A methionine on one helix of the target, an SCP2 domain-containing protein from land plants (Embryophyta), marks the site this nanobody is modelled against. It forms a hydrophobic patch with a neighbouring phenylalanine and a nearby leucine, bordered by glutamines and a short strand and loop. All structures and outcomes described here are computed predictions that have not been checked by experiment.

Target sequence: MASTSTLKSAALLDQMKLHLASDAGKELSKKINFVYQFNISPKKIGIEEEIFTVDLKKGEVIKGACEGKPDATFSFKDEDFVKVATGKMNPQMAFMRGAMKIKGSLSAAQKFTPDIFPKPSKM

Starting nanobody sequence: QVQLQESGGGLVQPGSSLRLSCAASGFTISDYWMHWVRQAPGKGPEWVSIILTSPSATNYATSVKGRFSISRDNPSKTLYLQMNSLRPEDSAVYYCARGGDEITGSPGDMSEFAYRGQGTQVTVSS

The predicted pose of the binder on its target:
């Protein structure tokens, strides 16, 4: 993903993929049990977006749209995705500020949490 | 049946406060995003405020931020809008609204409203 993308977010999605393979990540995936799509644009939501699927039912992270309908779709510009993924902006604030747009199931959207990313390396 | 009934409006002077209530029935109020919307005569609907489910984060239109406060009491199935420092521009019919099971946009997107009540009139006049 990161090697084929100009987005900073691609590296974070690679880190998420590794995290979801861990015991903690597998437990979180089972708890959430939804399929998410992320549409990430370099500078403005909806323009030149790259699409990623985070399938927590299968524990998979792939570049591209999911084959079926995702339970929720989140749209960001790249820098705002990075802020959310690194804990610098919580998802509710991102949504309220328009930094994140949501389409899909209310119940699925409410379970989105930055815990699907690995914790910061400085512990 | 989903039903929403607003109350607490009235005629007040500028600078006054009012508290609007919205009685909800037919659903669990804590499970949905809840909104206040207003409509002045001859104008389209204007979004006023949202309260999310859990945690109950809130947001407001810029025209009312700092003066209005949305809250809810889940046991009594009641949504509130506290309106302070009222202005003539706040005169409108106020509606509470429930969001849908599906999200289609941003918090202030008028397409998010699945249900609303009959409204309560607020008139701010000197």
């Amino acid at each position: 993903m990161a090697s084929t993308s100009t987005l900073k977010s691609a590296a974070l999605l690679d880190q998420m993929k590794l995290h979801l393979a861990s015991d903690a990540g597998k437990e979180l995936s089972k708890k959430i049990n939804f399929v998410y799509q992320f549409n990430i644009s370099p500078k403005k939501i909806g323009i030149e977006e790259e699409i990623f699927t985070v399938d927590l039912k299968k524990g998979e992270v792939i570049k591209g749209a999911c084959e079926g309908k995702p339970d929720a779709t989140f749209s960001f510009k790249d820098e705002d995705f990075v802020k959310v993924a690194t804990g610098k902006m919580n998802p509710q604030m991102a949504f309220m500020r328009g930094a994140m747009k949501i389409k899909g199931s209310l119940s699925a959207a409410q379970k989105f949490t930055p815990d699907i990313f690995p914790k910061p390396s400085k512990m | 049946q989903v039903q929403l009934q607003e109350s607490g409006g009235g005629l007040v002077q500028p600078g006054s406060s009012l508290r609007l209530s919205c009685a909800a029935s037919g659903f669990t109020i804590s499970d949905y995003w809840m909104h206040w919307v207003r409509q002045a005569p001859g104008k389209g609907p204007e979004w006023v405020s949202i309260i999310l489910t859990s945690p109950s984060a809130t947001n407001y239109a810029t025209s009312v931020k700092g003066r209005f406060s949305i809250s809810r009491d889940n046991p009594s199935k009641t949504l509130y809008l506290q309106m302070n420092s009222l202005r003539p521009e706040d005169s409108a019919v106020y509606y509470c609204a429930r969001g849908g099971d599906e999200i289609t946009g941003s918090p202030g997107d008028m397409s998010e409203f699945a249900y609303r009540g009959q409204g309560t009139q607020v008139t701010v006049s000197s």

Numbering runs sequentially along each chain and follows no antibody scheme. In the starting design, Trp33 of the binder's CDR1 lies against target Phe95 and Leu106. Ile50, Leu52 and Asn59 of CDR2 gather around the methionine, target Met96, while CDR3 makes backbone hydrogen bonds to target Gly104 and Leu106. Each mutant is made from the best design so far and compared with it.

Isoleucine 103 to leucine leaves predicted affinity diminished versus the starting design. In CDR3, Ile103 rests against target Ile102 and Leu106, and its backbone hydrogen-bonds to that of target Gly104. With leucine, the binder cannot be placed reliably. The two side chains match in size and hydrophobicity, which suggests that the position of the branch matters.

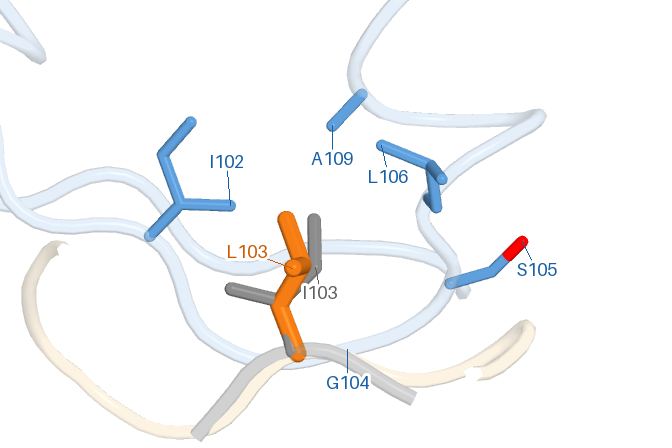
Isoleucine 103 to leucine, with the old side chain in gray, the new one in orange, and target residues including Ile102, Gly104 and Leu106 in blue. Throughout, dashed lines are the polar contacts of just the one model drawn; the text follows the consensus of the predictions, so the two can differ.

Against the target, proline 55 to serine makes for an essentially unchanged binder in the prediction. Pro55 in CDR2 touches target Gln92 and hydrogen-bonds to it through the backbone, whereas serine holds no lasting contact. Those interactions seem to contribute little, and the mutation is not kept.

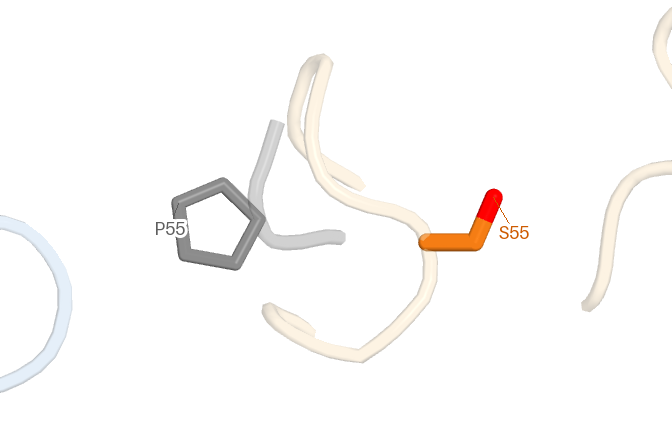
Proline 55 to serine, with the old binder laid onto the new pose and no target residue near enough to draw.

Once threonine 58 is changed to valine, the binder is expected to grip the target about as tightly as before. Either side chain only grazes target Met96 from CDR2. Elsewhere, target Gln110 trades a hydrogen bond with binder Thr53 for one with the backbone of binder Asp31. The hydroxyl at position 58 appears dispensable, but with nothing gained, threonine stays.

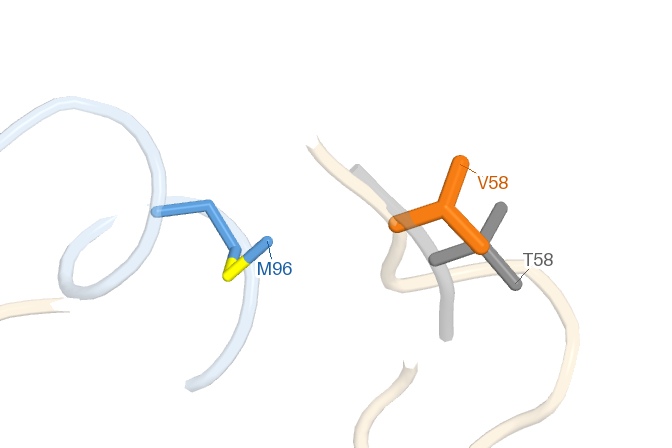
Threonine 58 to valine, beside target Met96.

Introduce isoleucine 103 to proline and what you get is a large decline in predicted binding. No dependable arrangement of the complex replaces the one in which Ile103 meets target Ile102, Gly104 and Leu106. Proline lacks a backbone NH and constrains the chain, so it probably disturbs the backbone pairing as well as the hydrophobic fit.

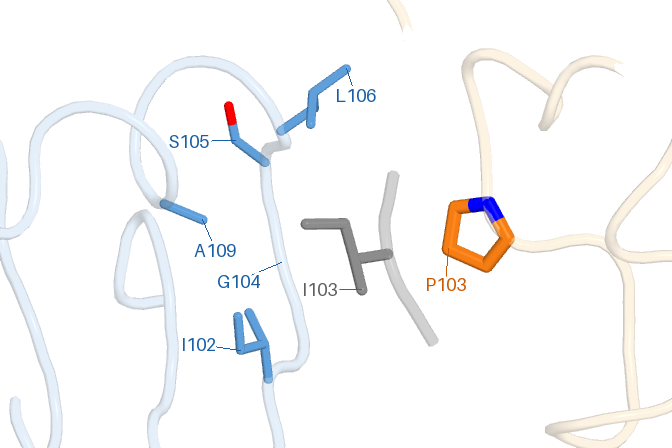
Isoleucine 103 to proline, laid onto the earlier design's pose, with target Ile102, Gly104 and Leu106.

Proline 55 to phenylalanine yields a binder modelled as equivalent to the best design so far. The aromatic ring finds no stable partner, and binder Ser54 takes up contact with target Gln92. Since small and large replacements fare alike, this position looks tolerant. Proline remains.

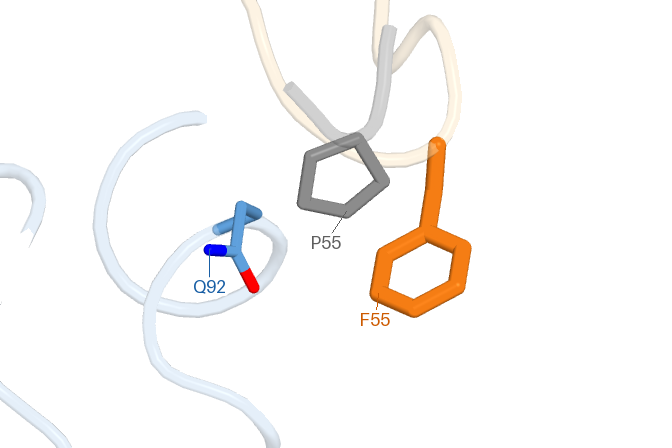
Proline 55 to phenylalanine, near target Gln92.

With isoleucine 103 to serine, computed affinity is diminished. Serine is small and polar, a poor substitute for the hydrocarbon that lies against target Ile102 and Leu106. It could still pair with target Gly104 through its backbone, yet the binder's placement becomes uncertain, suggesting that this bond needs support from the side chain.

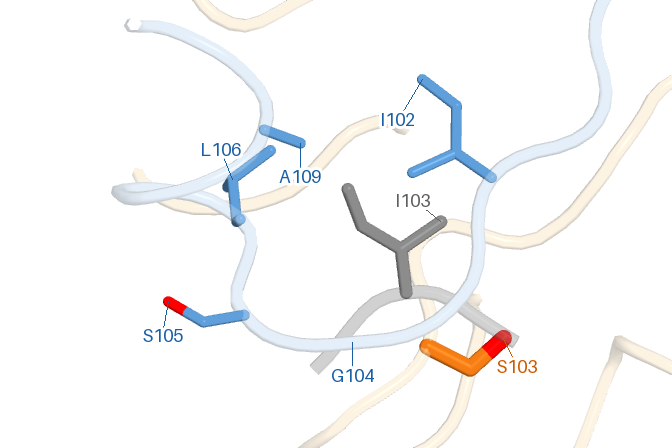
Isoleucine 103 to serine, with target Ile102, Gly104 and Leu106.

Tyrosine 32 to isoleucine makes for a worse predicted binder. Tyr32 in CDR1 only brushes target Leu106, but the mutant has no well-defined position on the target. So light a contact hardly explains the result, and the ring may instead help to shape the loop carrying binder Trp33.

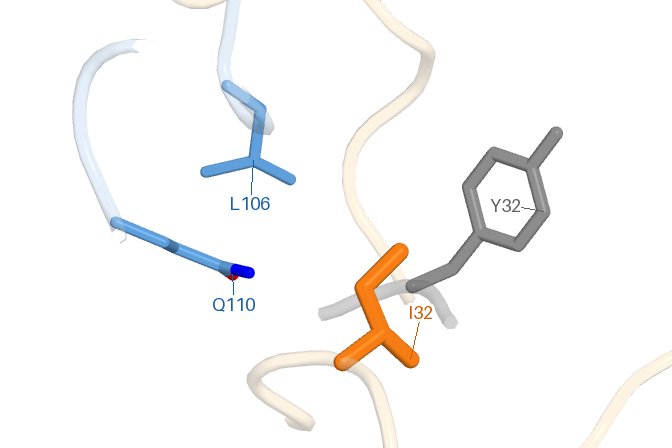
Tyrosine 32 to isoleucine, with target Leu106 and Gln110.

Once isoleucine 103 is changed to glutamine, the binder is expected to hold the target more loosely. Glutamine is long enough to reach target Ile102 and Leu106, but offers them a polar amide, and the modelled complex is unreliable. Together, the replacements at this position suggest a need for both the hydrophobicity and the shape of isoleucine. The starting design is still the best so far.

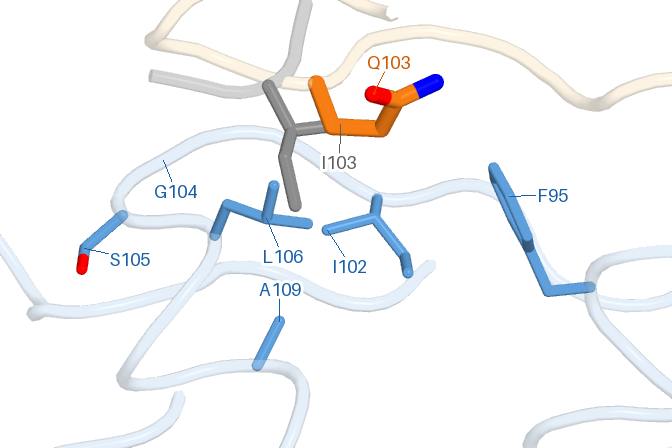
Isoleucine 103 to glutamine, with target Phe95, Ile102, Gly104 and Leu106.

Introduce serine 106 to proline and predicted binding improves. Ser106 in CDR3 skims target Phe95 and Lys101, and proline makes no persistent contact, so new packing does not account for the gain. Its ring may restrict the loop to a shape that presents binder Ile103 and Pro107 to the hydrophobic patch. The mutation is carried forward.

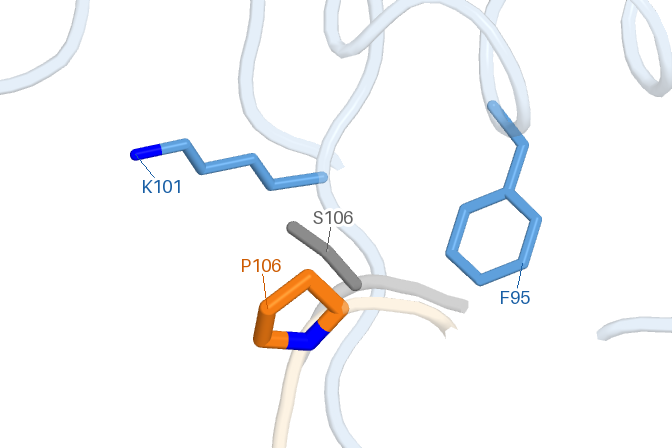
Serine 106 to proline, with target Phe95 and Lys101.

Glutamate 112 to asparagine, applied to the Pro106 design, yields a tighter binder in the model. Neither residue at this CDR3 position stays in touch with the target, so the contacts offer no explanation. Removing a negative charge from a rather acidic loop might ease repulsion within it. Asn112 joins Pro106 in the best design so far.

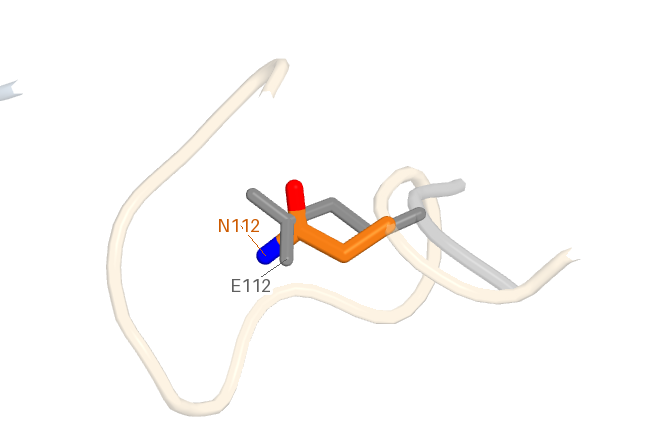
Glutamate 112 to asparagine, with no target residue near enough to draw.

With isoleucine 29 to phenylalanine, predicted affinity is retained. Neither side chain at this CDR1 position engages the target. Target Gln110 gains a hydrogen bond to the backbone of binder Asp31 and loses its packing with binder Thr53, changes that may offset each other. The mutation is not kept.

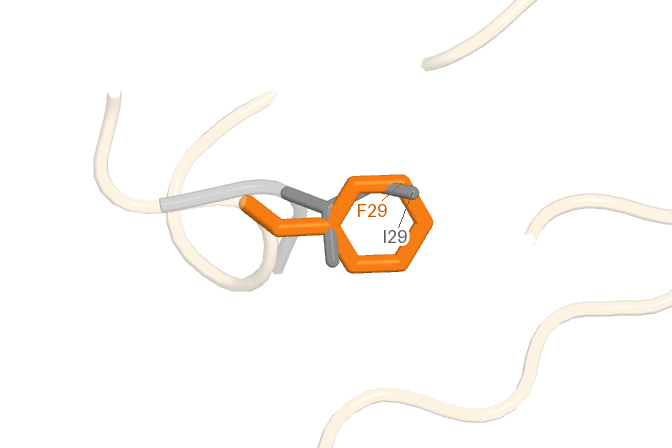
Isoleucine 29 to phenylalanine, with no target residue close enough to show.

Against the target, tryptophan 33 to tyrosine makes for a far worse predicted binder. The indole of Trp33 spans target Phe95 and Leu106, and with tyrosine no convincing bound arrangement emerges. A single ring tipped with a hydroxyl probably cannot cover the same nonpolar surface, even though it is aromatic.

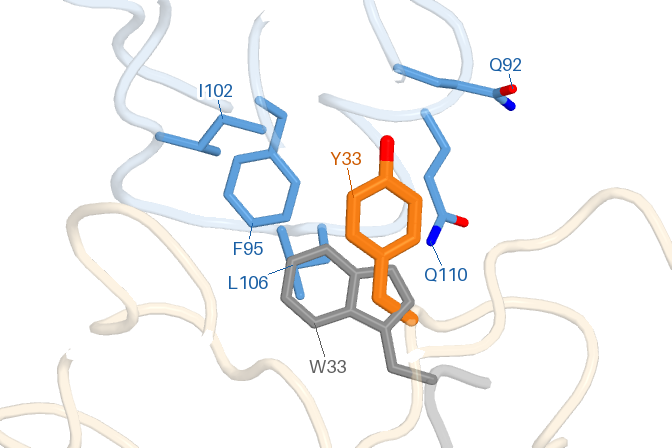
Tryptophan 33 to tyrosine, with target residues including Phe95, Ile102 and Leu106.

Once glycine 108 is changed to aspartate, the binder is expected to grip far more loosely than the best design so far. Gly108 has no lasting contact with the target, yet the mutant cannot be positioned with confidence. Glycine allows backbone angles that other residues resist, and CDR3 may need them to turn after Pro106 and Pro107. The added charge could also contribute.

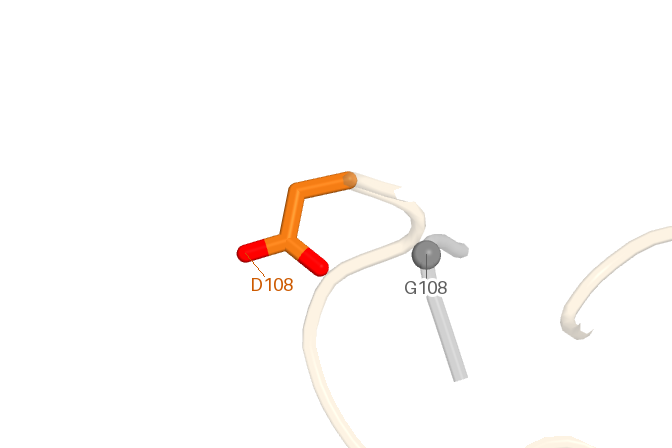
Glycine 108 to aspartate, with no target residue near enough to draw.

Introduce phenylalanine 113 to leucine and the result is an improvement in computed binding. Neither residue, near the end of CDR3, makes sustained contact with the target, but the backbone of binder Asp31 gains a hydrogen bond to target Gln110. That bond also appears in mutants that fare no better, so an indirect adjustment of the loops may be involved. Leu113 is carried forward with Pro106 and Asn112.

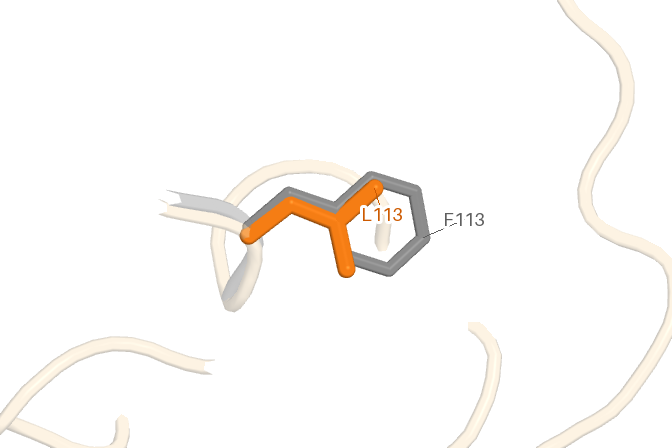
Phenylalanine 113 to leucine, with no target residue close enough to show.

Asparagine 59 to tyrosine, applied to this binder, yields looser predicted binding. Both side chains lie against target Met96. With tyrosine, however, binder Leu52 leaves that methionine, binder Tyr32 loses the packing it now has with target Leu106, and the bond from binder Asp31 to target Gln110 disappears. Binder Pro55 gains contact with target Gln92, apparently too little to compensate. The larger ring probably shifts how the binder sits, and asparagine stays.

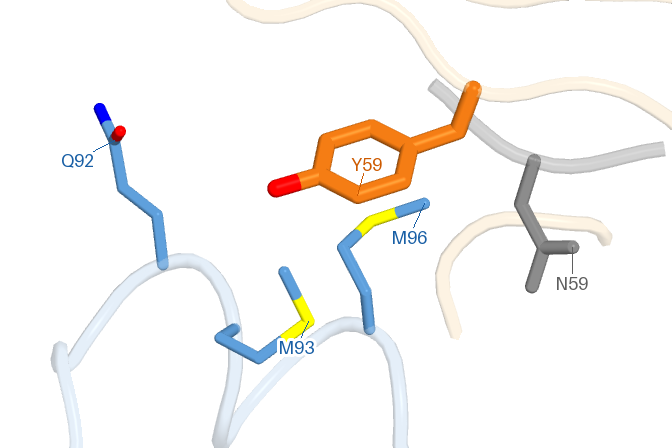
Asparagine 59 to tyrosine, with target Gln92, Met93 and Met96.

With proline 106 to valine, predicted affinity is greatly diminished. Pro106 only grazes target Phe95, whereas valine rests against target Lys101 and binder Gly105 gains a backbone hydrogen bond with target Ile102. Meanwhile, binder Asp31, Ala57 and Glu102 lose their respective contacts with target Gln110, Gln92 and Gly104. Proline outranks both serine and valine here, suggesting that loop shape matters more than local contact.

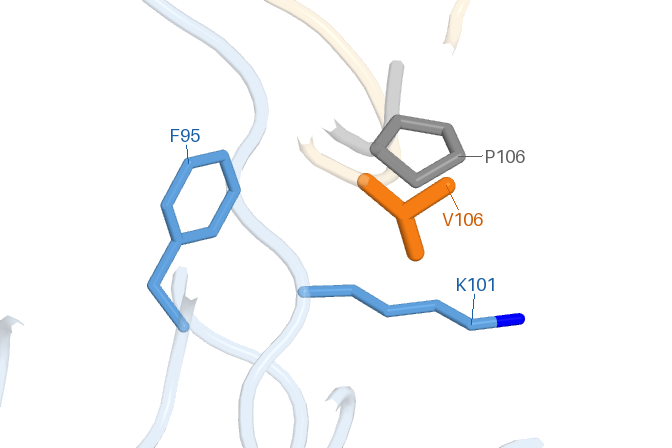
Proline 106 to valine, with target Phe95 and Lys101.

The best design overall carries serine 106 to proline, glutamate 112 to asparagine and phenylalanine 113 to leucine. It is predicted to bind far better than the starting design, with a confidently modelled interface.

Final nanobody sequence: QVQLQESGGGLVQPGSSLRLSCAASGFTISDYWMHWVRQAPGKGPEWVSIILTSPSATNYATSVKGRFSISRDNPSKTLYLQMNSLRPEDSAVYYCARGGDEITGPPGDMSNLAYRGQGTQVTVSS

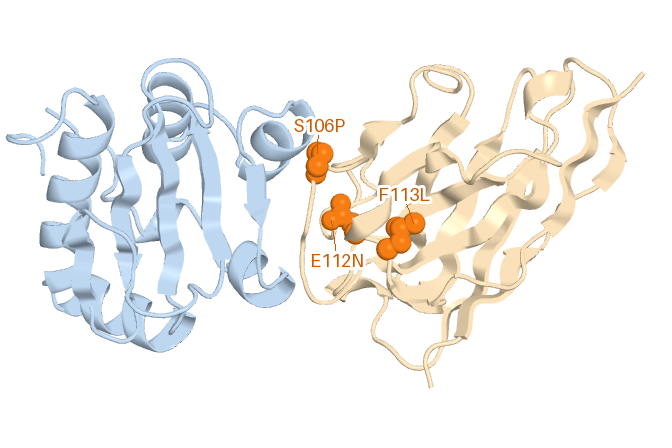
The whole final complex, with the target in pale blue, the binder in pale orange, and the side chains that differ from the start as orange spheres.

The predictions favor a binder that covers the target's hydrophobic patch with closely fitting side chains: tryptophan at 33 across target Phe95 and Leu106, and isoleucine at 103 against target Ile102 and Leu106. Binder Ile50, Leu52, Asn59 and Pro107 surround target Met96, with compact asparagine preferred to tyrosine at 59. Backbone hydrogen bonds secure the edges, joining binder Asp101, Ile103 and Asp31 to target Leu106, Gly104 and Gln110, respectively.

Behind those contacts, the predictions favor proline at 106, glycine at 108, asparagine at 112 and leucine at 113, probably for their effect on the shape of CDR3, along with tyrosine at 32 in CDR1. Binder positions 29, 55 and 58 tolerate the replacements tried. The changes to avoid are a smaller ring at 33, a polar or differently shaped residue at 103, a bulky ring at 59, and loss of the proline at 106 or the glycine at 108, even when the replacement offers a new contact.